Substitutions in a minibinder against a Mur ligase C-terminal domain protein

The starting design was a helical minibinder of 63 residues, with its second and third helices laid against a bacterial Mur ligase C-terminal domain-containing protein. All structures and binding outcomes here were computed rather than measured.

Target sequence: MEISLIGRHNVNNALAVYATARELGIDQTALKDTLAAFSGVKRRQEVKGEVGGVTVIDDFAHHPTAIKETIAAVRAAYPGRRLWAIFEPRSNTSRRRVFAREFPQALSSADRVVVAGLYQPEKIPEKERLPAEEVVREINRISGDSRAALIEKTNEIPAYVTASAESGDVILVMSNGGFDGVQEKILSALKGS

Starting binder: SLREIISLAIETTERVKNSGNLKDAGSDVVDYFVEKHGLTPDEDEILQELVHVGTRVIEKERQ

This is the structural model for those sequences.
Amino acid sequence: MEISLIGRHNVNNALAVYATARELGIDQTALKDTLAAFSGVKRRQEVKGEVGGVTVIDDFAHHPTAIKETIAAVRAAYPGRRLWAIFEPRSNTSRRRVFAREFPQALSSADRVVVAGLYQPEKIPEKERLPAEEVVREINRISGDSRAALIEKTNEIPAYVTASAESGDVILVMSNGGFDGVQEKILSALKGS
Amino acid sequence: SLREIISLAIETTERVKNSGNLKDAGSDVVDYFVEKHGLTPDEDEILQELVHVGTRVIEKERQ
Repeated sequence: MEISLIGRHNVNNALAVYATARELGIDQTALKDTLAAFSGVKRRQEVKGEVGGVTVIDDFAHHPTAIKETIAAVRAAYPGRRLWAIFEPRSNTSRRRVFAREFPQALSSADRVVVAGLYQPEKIPEKERLPAEEVVREINRISGDSRAALIEKTNEIPAYVTASAESGDVILVMSNGGFDGVQEKILSALKGS
Repeated sequence: SLREIISLAIETTERVKNSGNLKDAGSDVVDYFVEKHGLTPDEDEILQELVHVGTRVIEKERQ
């Protein structure tokens, strides 16, 4: 039985949720909770730690809408705190130009922004790659300041962030992958400062 | 078909669930199927989220 491409997005989304939950052994209660969350999506923010008054949060957000919503949710949970958004363009879509206009709008709502280098950029034809430098420039144009930086090498992000981090800061790390453990590397760097 | 693609992506992620990083494994599997079958950006996001829920369940079972 084949599913036509025209009708696929709504019906297949519900079926994929059921299929995912069932194949991974999720009980029926968790399935219902997952379907509710899927329909009304709030992103779950996992606090990875707090060092020197700086809180590090991990989130799966990788789509501009989810990034904007996650930043808003963190601001609501941590009112009055300076918010860093650290983003890795990792998914097939987010590594491409598809959201080049939307990423700046979503990310500019943070107080400090780090855009990492694209995950495995060699797998994306050069002309199709997300222009990360242009994204950073557009963030700074929207905000009217220099809040955003491109840090292409993930291993350089912890030093960059901890050089300017202050007690009270919240660091929201967003990727749909492990991001080379940058969350823990930031926490370690904070301990050594 | 898309249903078959989704089922295969879930099955493939489950086969690699013993890797050291389930988040990367799941996301890599999703990226493979998005590219292979030309899925739209919305379908990419949804498949990523569904596979991510699955990896979180597997991680909790390991605790």

Helix 2 made mostly polar contacts, with K23 paired to target D58, D24 and D28 to target R90, and D31 to target R95. Helix 3 ran across the rings of target F60, H62 and H63. Below, residues belong to the binder unless marked as the target's, and the parent sequence is the best design up to that point.

The first design combined Q48->F and R56->G in helix 3. Q48 had rested on target F60 and H62 and hydrogen-bonded to target N176, while R56 had formed a salt bridge with target E46. Relative to the parent sequence, predicted affinity stayed at baseline, and the pair was not kept. F48 touched the same neighbours without the hydrogen bond, G56 made no lasting contact, and the binder shifted. Aromatic packing may have offset the lost polar interactions.

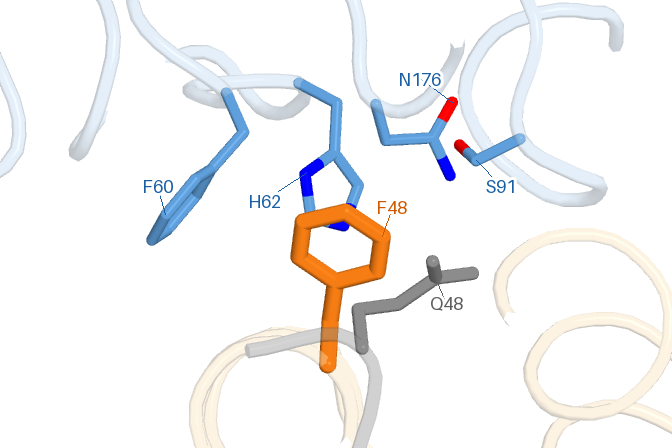
Q48->F is shown with the old side chain gray, the new one orange, and target F60, H62, S91 and N176 blue. The close-ups each come from a single predicted structure, whose polar contacts are dashed; only those that persist from model to model count as bonds in the text.

Next came D31->P in helix 2 and E43->D in helix 3. D31 had contacted target N92 and R95, whereas E43 had no regular partner. With these substitutions, modelled binding appeared diminished. The binder could not be placed reliably. Proline lacks the backbone NH that a helix needs, making it the likelier cause, though it was not tested alone.

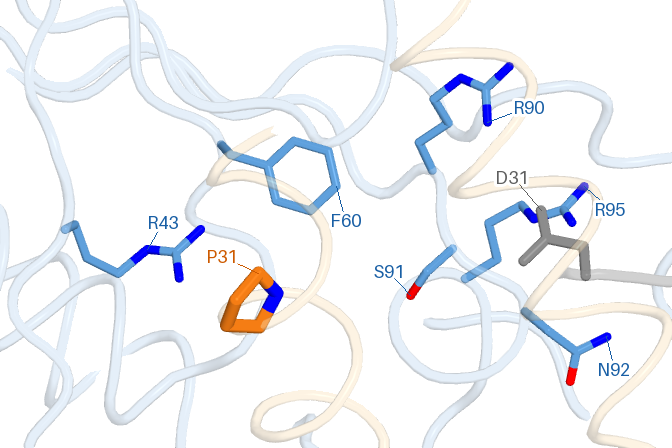
D31->P is laid onto the earlier pose, near target R90, N92 and R95.

D31->N alone replaced the carboxylate that paired with target R95 by a neutral amide. This variant was predicted to keep about the same affinity and was not carried forward. In a shifted pose, N31 hydrogen-bonded to the backbone of target R90 and N92, plausibly an even trade for the salt bridge.

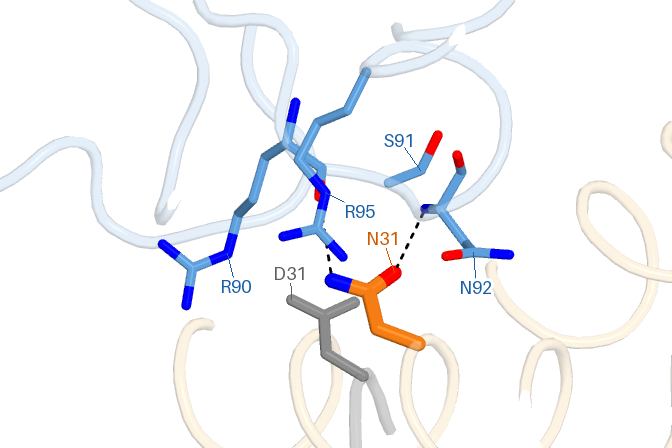
D31->N is shown beside target R90, S91, N92 and R95.

Another design carried E14->K, K23->D and E43->L, one in each helix. Only K23 had steadily engaged the target, reaching its D58 and the backbone of its S175 and G177. Against the parent sequence, the combination lowered predicted affinity. No dependable pose emerged. An acid facing target D58 would probably be repelled, although the other substitutions may have contributed.

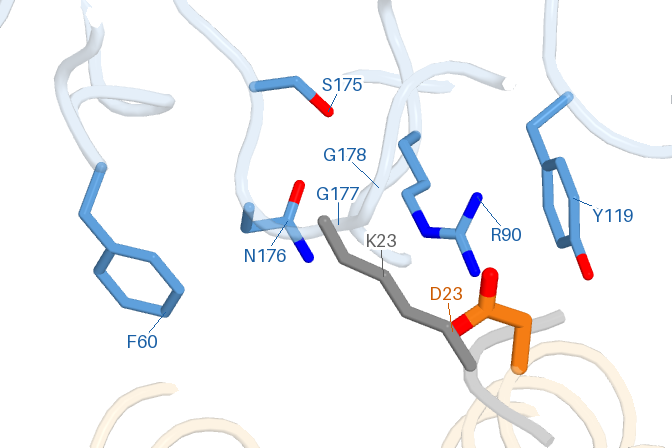
K23->D is shown with target F60, S175, N176 and G177.

Q48->N shortened the helix 3 amide lying against target F60, H62 and N176. In its presence, modelled binding appeared enhanced, and this became the parent sequence. N48 kept the packing and the hydrogen bond, while the binder shifted and D31 gained a salt bridge to target R90. Perhaps the shorter side chain let the helices settle more favorably.

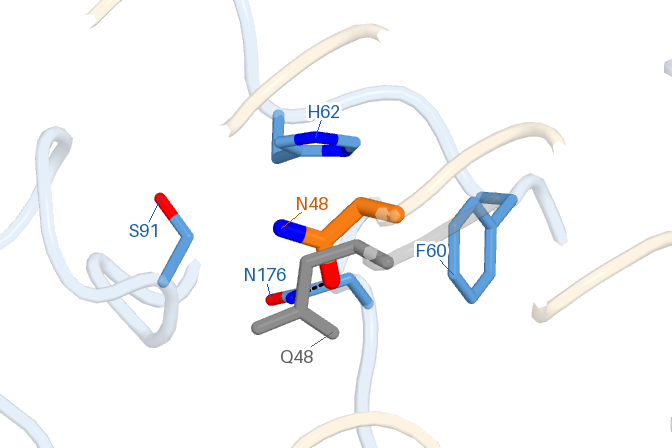
Q48->N is shown among target F60, H62, S91 and N176.

K23->R, D31->N and E45->Y were then made together. K23 had paired with target D58, D31 with target R90 and R95, and E45 in helix 3 had leaned on target H63. The variant was predicted to gain affinity, and all three were carried forward. R23 held the salt bridge and added a hydrogen bond to the backbone of target D59. N31 again bonded to the target's loop backbone, and Y45 spread across target H62 and H63. The broader guanidinium and the aromatic ring may both have helped, but the gain could not be assigned to one substitution.

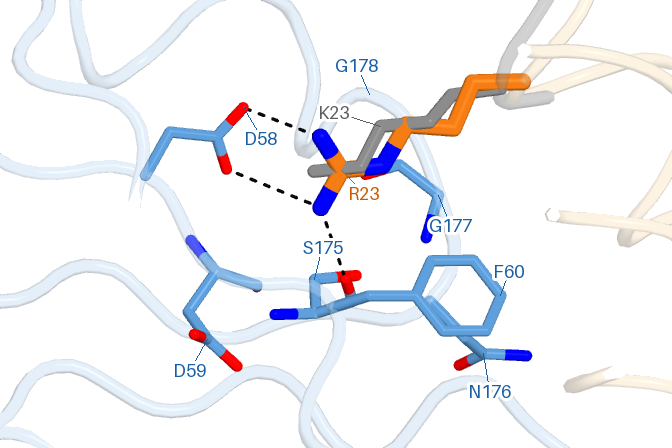
K23->R is shown near target D58, D59, S175 and G177.

The next design combined L2->V, D44->E and E49->Q. L2 in helix 1 had no stable contact. In helix 3, D44 had hydrogen-bonded to target T93, and E49 had touched target F60 and bonded to target H62. Compared with the parent sequence, these substitutions lowered predicted affinity sharply. The binder moved, with E44 still reaching target T93 but Q49 leaving its partners for target F38. Losing the charge at 49 or lengthening the side chain at 44 could have displaced the helix.

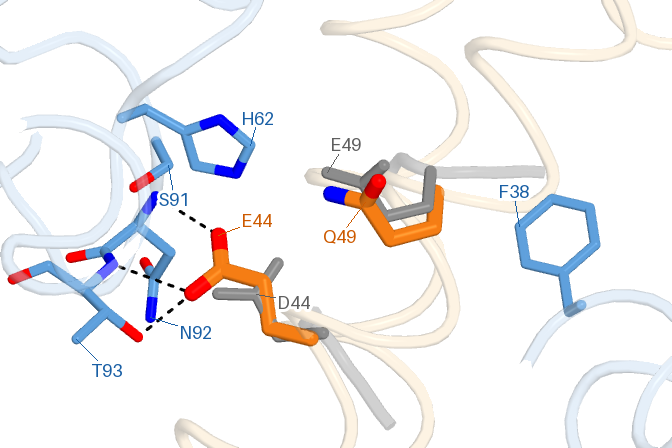
D44->E and E49->Q are shown near target F38, H62, N92 and T93, with the old binder laid onto the new pose.

D44->P and I58->H both fell in helix 3, where D44 had held the side chain and backbone of target T93 and I58 had no consistent partner. With this pair, modelled binding appeared greatly diminished. The placement was too uncertain to read contacts from. Proline could not supply the aspartate's hydrogen bonds and may also have distorted the helix.

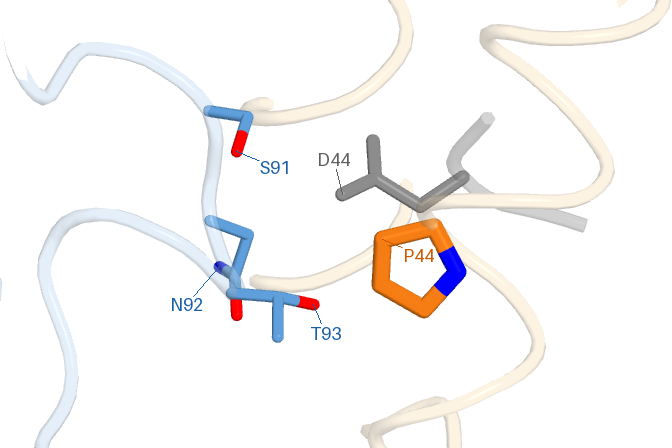
D44->P is shown beside target S91, N92 and T93.

H52->Y enlarged the helix 3 ring that lay on target F60. The variant was predicted to lose affinity and was set aside. Y52 still touched target F60 and also reached target R43 in a shifted pose, so the contacts offered no clear explanation.

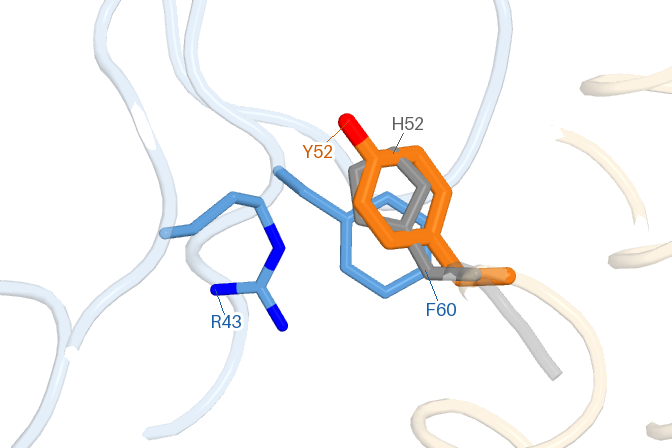
H52->Y is shown with target R43 and F60.

N31->R, Y45->F and E49->A changed both contact helices. N31 had bonded to the backbone of target R90 and N92, Y45 had covered target H62 and H63, and E49 had contacted target F60 and H62. With the parent sequence as baseline, predicted affinity fell steeply. There was no trustworthy pose. Arginine may have been unwelcome beside an arginine-rich target loop, and alanine could not hydrogen-bond as E49 had, but their effects were not separated.

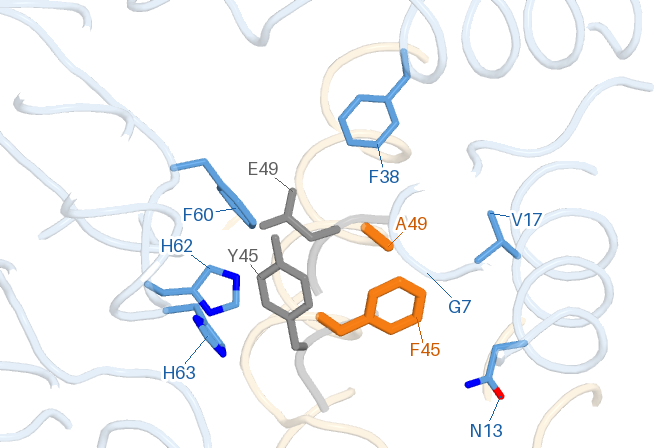
Y45->F and E49->A are laid onto the earlier pose, near target F38, F60, H62 and H63.

K17->L, D28->N and L50->I followed. K17 in helix 1 had no lasting contact, D28 had engaged target R90 and Y119, and L50 in helix 3 had only grazed target N13, A14 and L35. In this design, modelled binding appeared weaker. N28 hydrogen-bonded to both partners but lost the salt bridge, I50 met target L15 and Y18, and L17 brushed target S4. The binder shifted, bringing helix 1 against target R8 and L15. That extra packing apparently did not repay the lost charge pair or the altered seating.

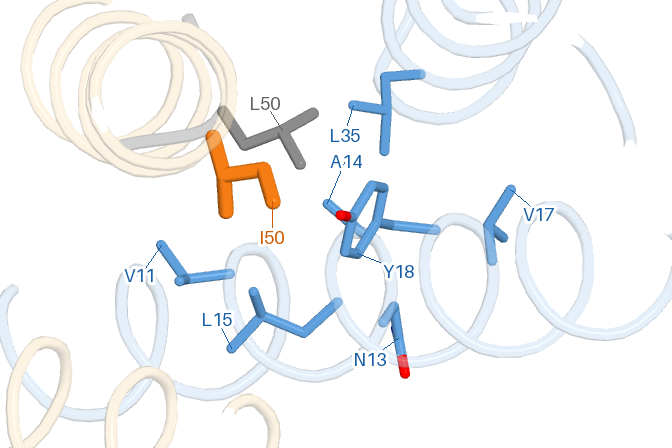
L50->I is shown near target N13, A14, L15, Y18 and L35.

H52->R put a flexible, positively charged side chain in place of the ring on target F60. This variant was predicted to lose a great deal of affinity. R52 still touched target F60, but N48 and E49 no longer did, suggesting that arginine disturbed its neighbours' packing.

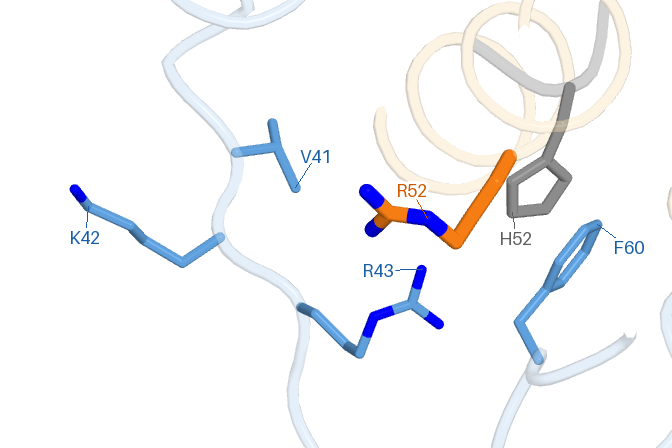
H52->R is shown with target V41, K42, R43 and F60.

S7->A was combined with H52->Y. S7 in helix 1 had made no regular contact, and H52 had rested on target F60. Relative to the parent sequence, the pair raised predicted affinity, and both were kept. Y52 now lay against target R44 and F60, and in the shifted pose R56 reached target V41 while K60 hydrogen-bonded to the backbone of target G40. Since the tyrosine alone had been unfavorable, A7 seemed to make the difference in this pairing. It had no steady target contact, so its effect was presumably indirect, perhaps through helix stability or packing within the binder.

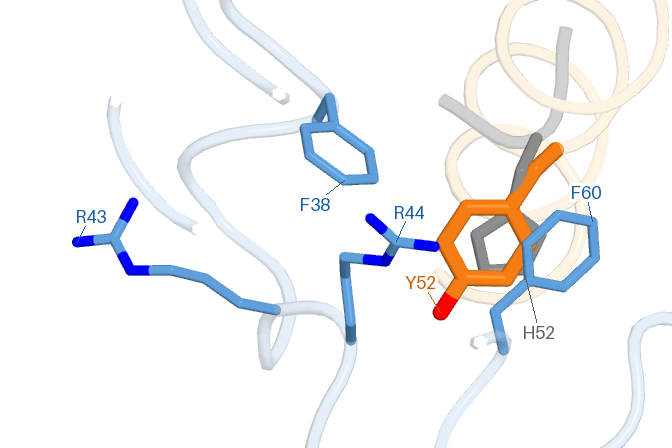
H52->Y is shown among target F38, R43, R44 and F60.

V57->A trimmed a helix 3 residue that had no persistent target partner. In its presence, modelled binding appeared diminished. A57 had no partner either, but the binder moved, R56 left target V41, and K60 lost its bond to target G40. The valine may have supported this end of the helix.

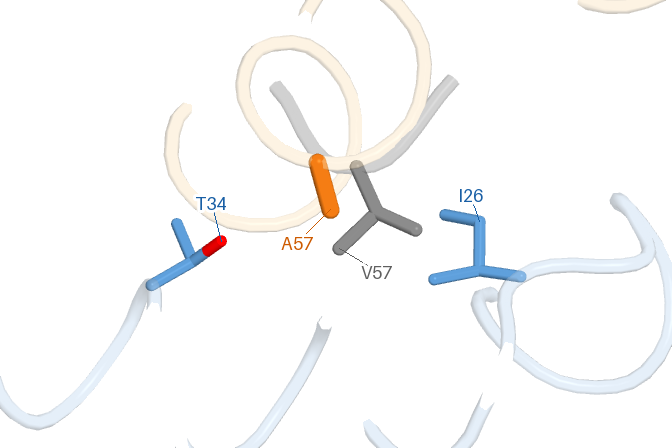
V57->A is shown with target I26 and T34, with the old binder laid onto the new pose.

Y32->E in helix 2 was paired with V53->A in helix 3. Y32 had made no steady contact, and V53 had only skimmed target L35. The variant was predicted to lose affinity. Neither new residue engaged the target, and as the pose changed, D28 lost its packing on target Y119 and R56 its packing on target V41. Removing hydrophobic bulk may have loosened the binder's fold.

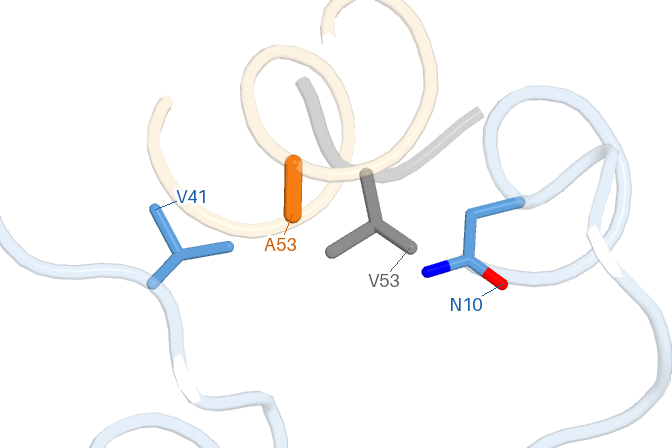
V53->A is shown with target N10 and V41, with the old binder laid onto the new pose.

The best design overall carried S7->A, K23->R, D31->N, E45->Y, Q48->N and H52->Y. Its interface was modelled with confidence, and it was predicted to bind far better than the starting design.

Final binder: SLREIIALAIETTERVKNSGNLRDAGSDVVNYFVEKHGLTPDEDYILNELVYVGTRVIEKERQ

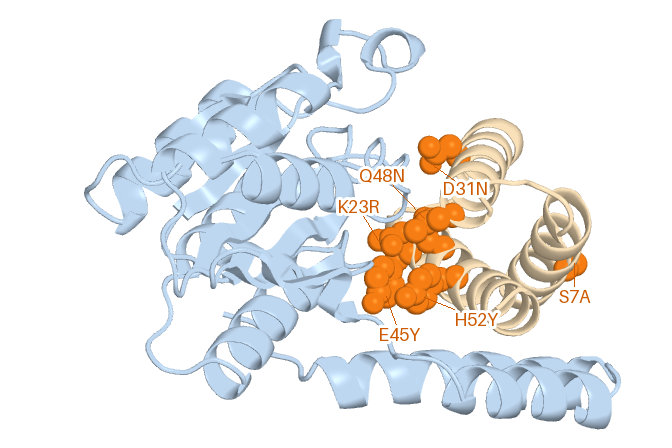
The final complex is shown with the target pale blue, the binder pale orange, and side chains that differ from the start as orange spheres.

On helix 2, the predictions favored a positive residue at 23 facing target D58, acids at 24 and 28 around target R90, and a short polar side chain at 31 against the target's R90 to N92 loop. On helix 3, they favored aspartate at 44 for target T93 and, most directly, asparagine at 48 between target F60, H62 and N176. The preferred combination also had tyrosine at 45 over target H62 and H63, glutamate at 49 reaching target R44 and H62, and a ring at 52 on target F60, where tyrosine was favored only alongside A7.

The predictions argued against arginine at 52 and alanine at 57. Less directly, because these substitutions came in groups, they disfavored proline in the contact helices, an acid at 23, arginine at 31, neutralizing 28 or 49, and removing hydrophobic bulk at 32 and 53.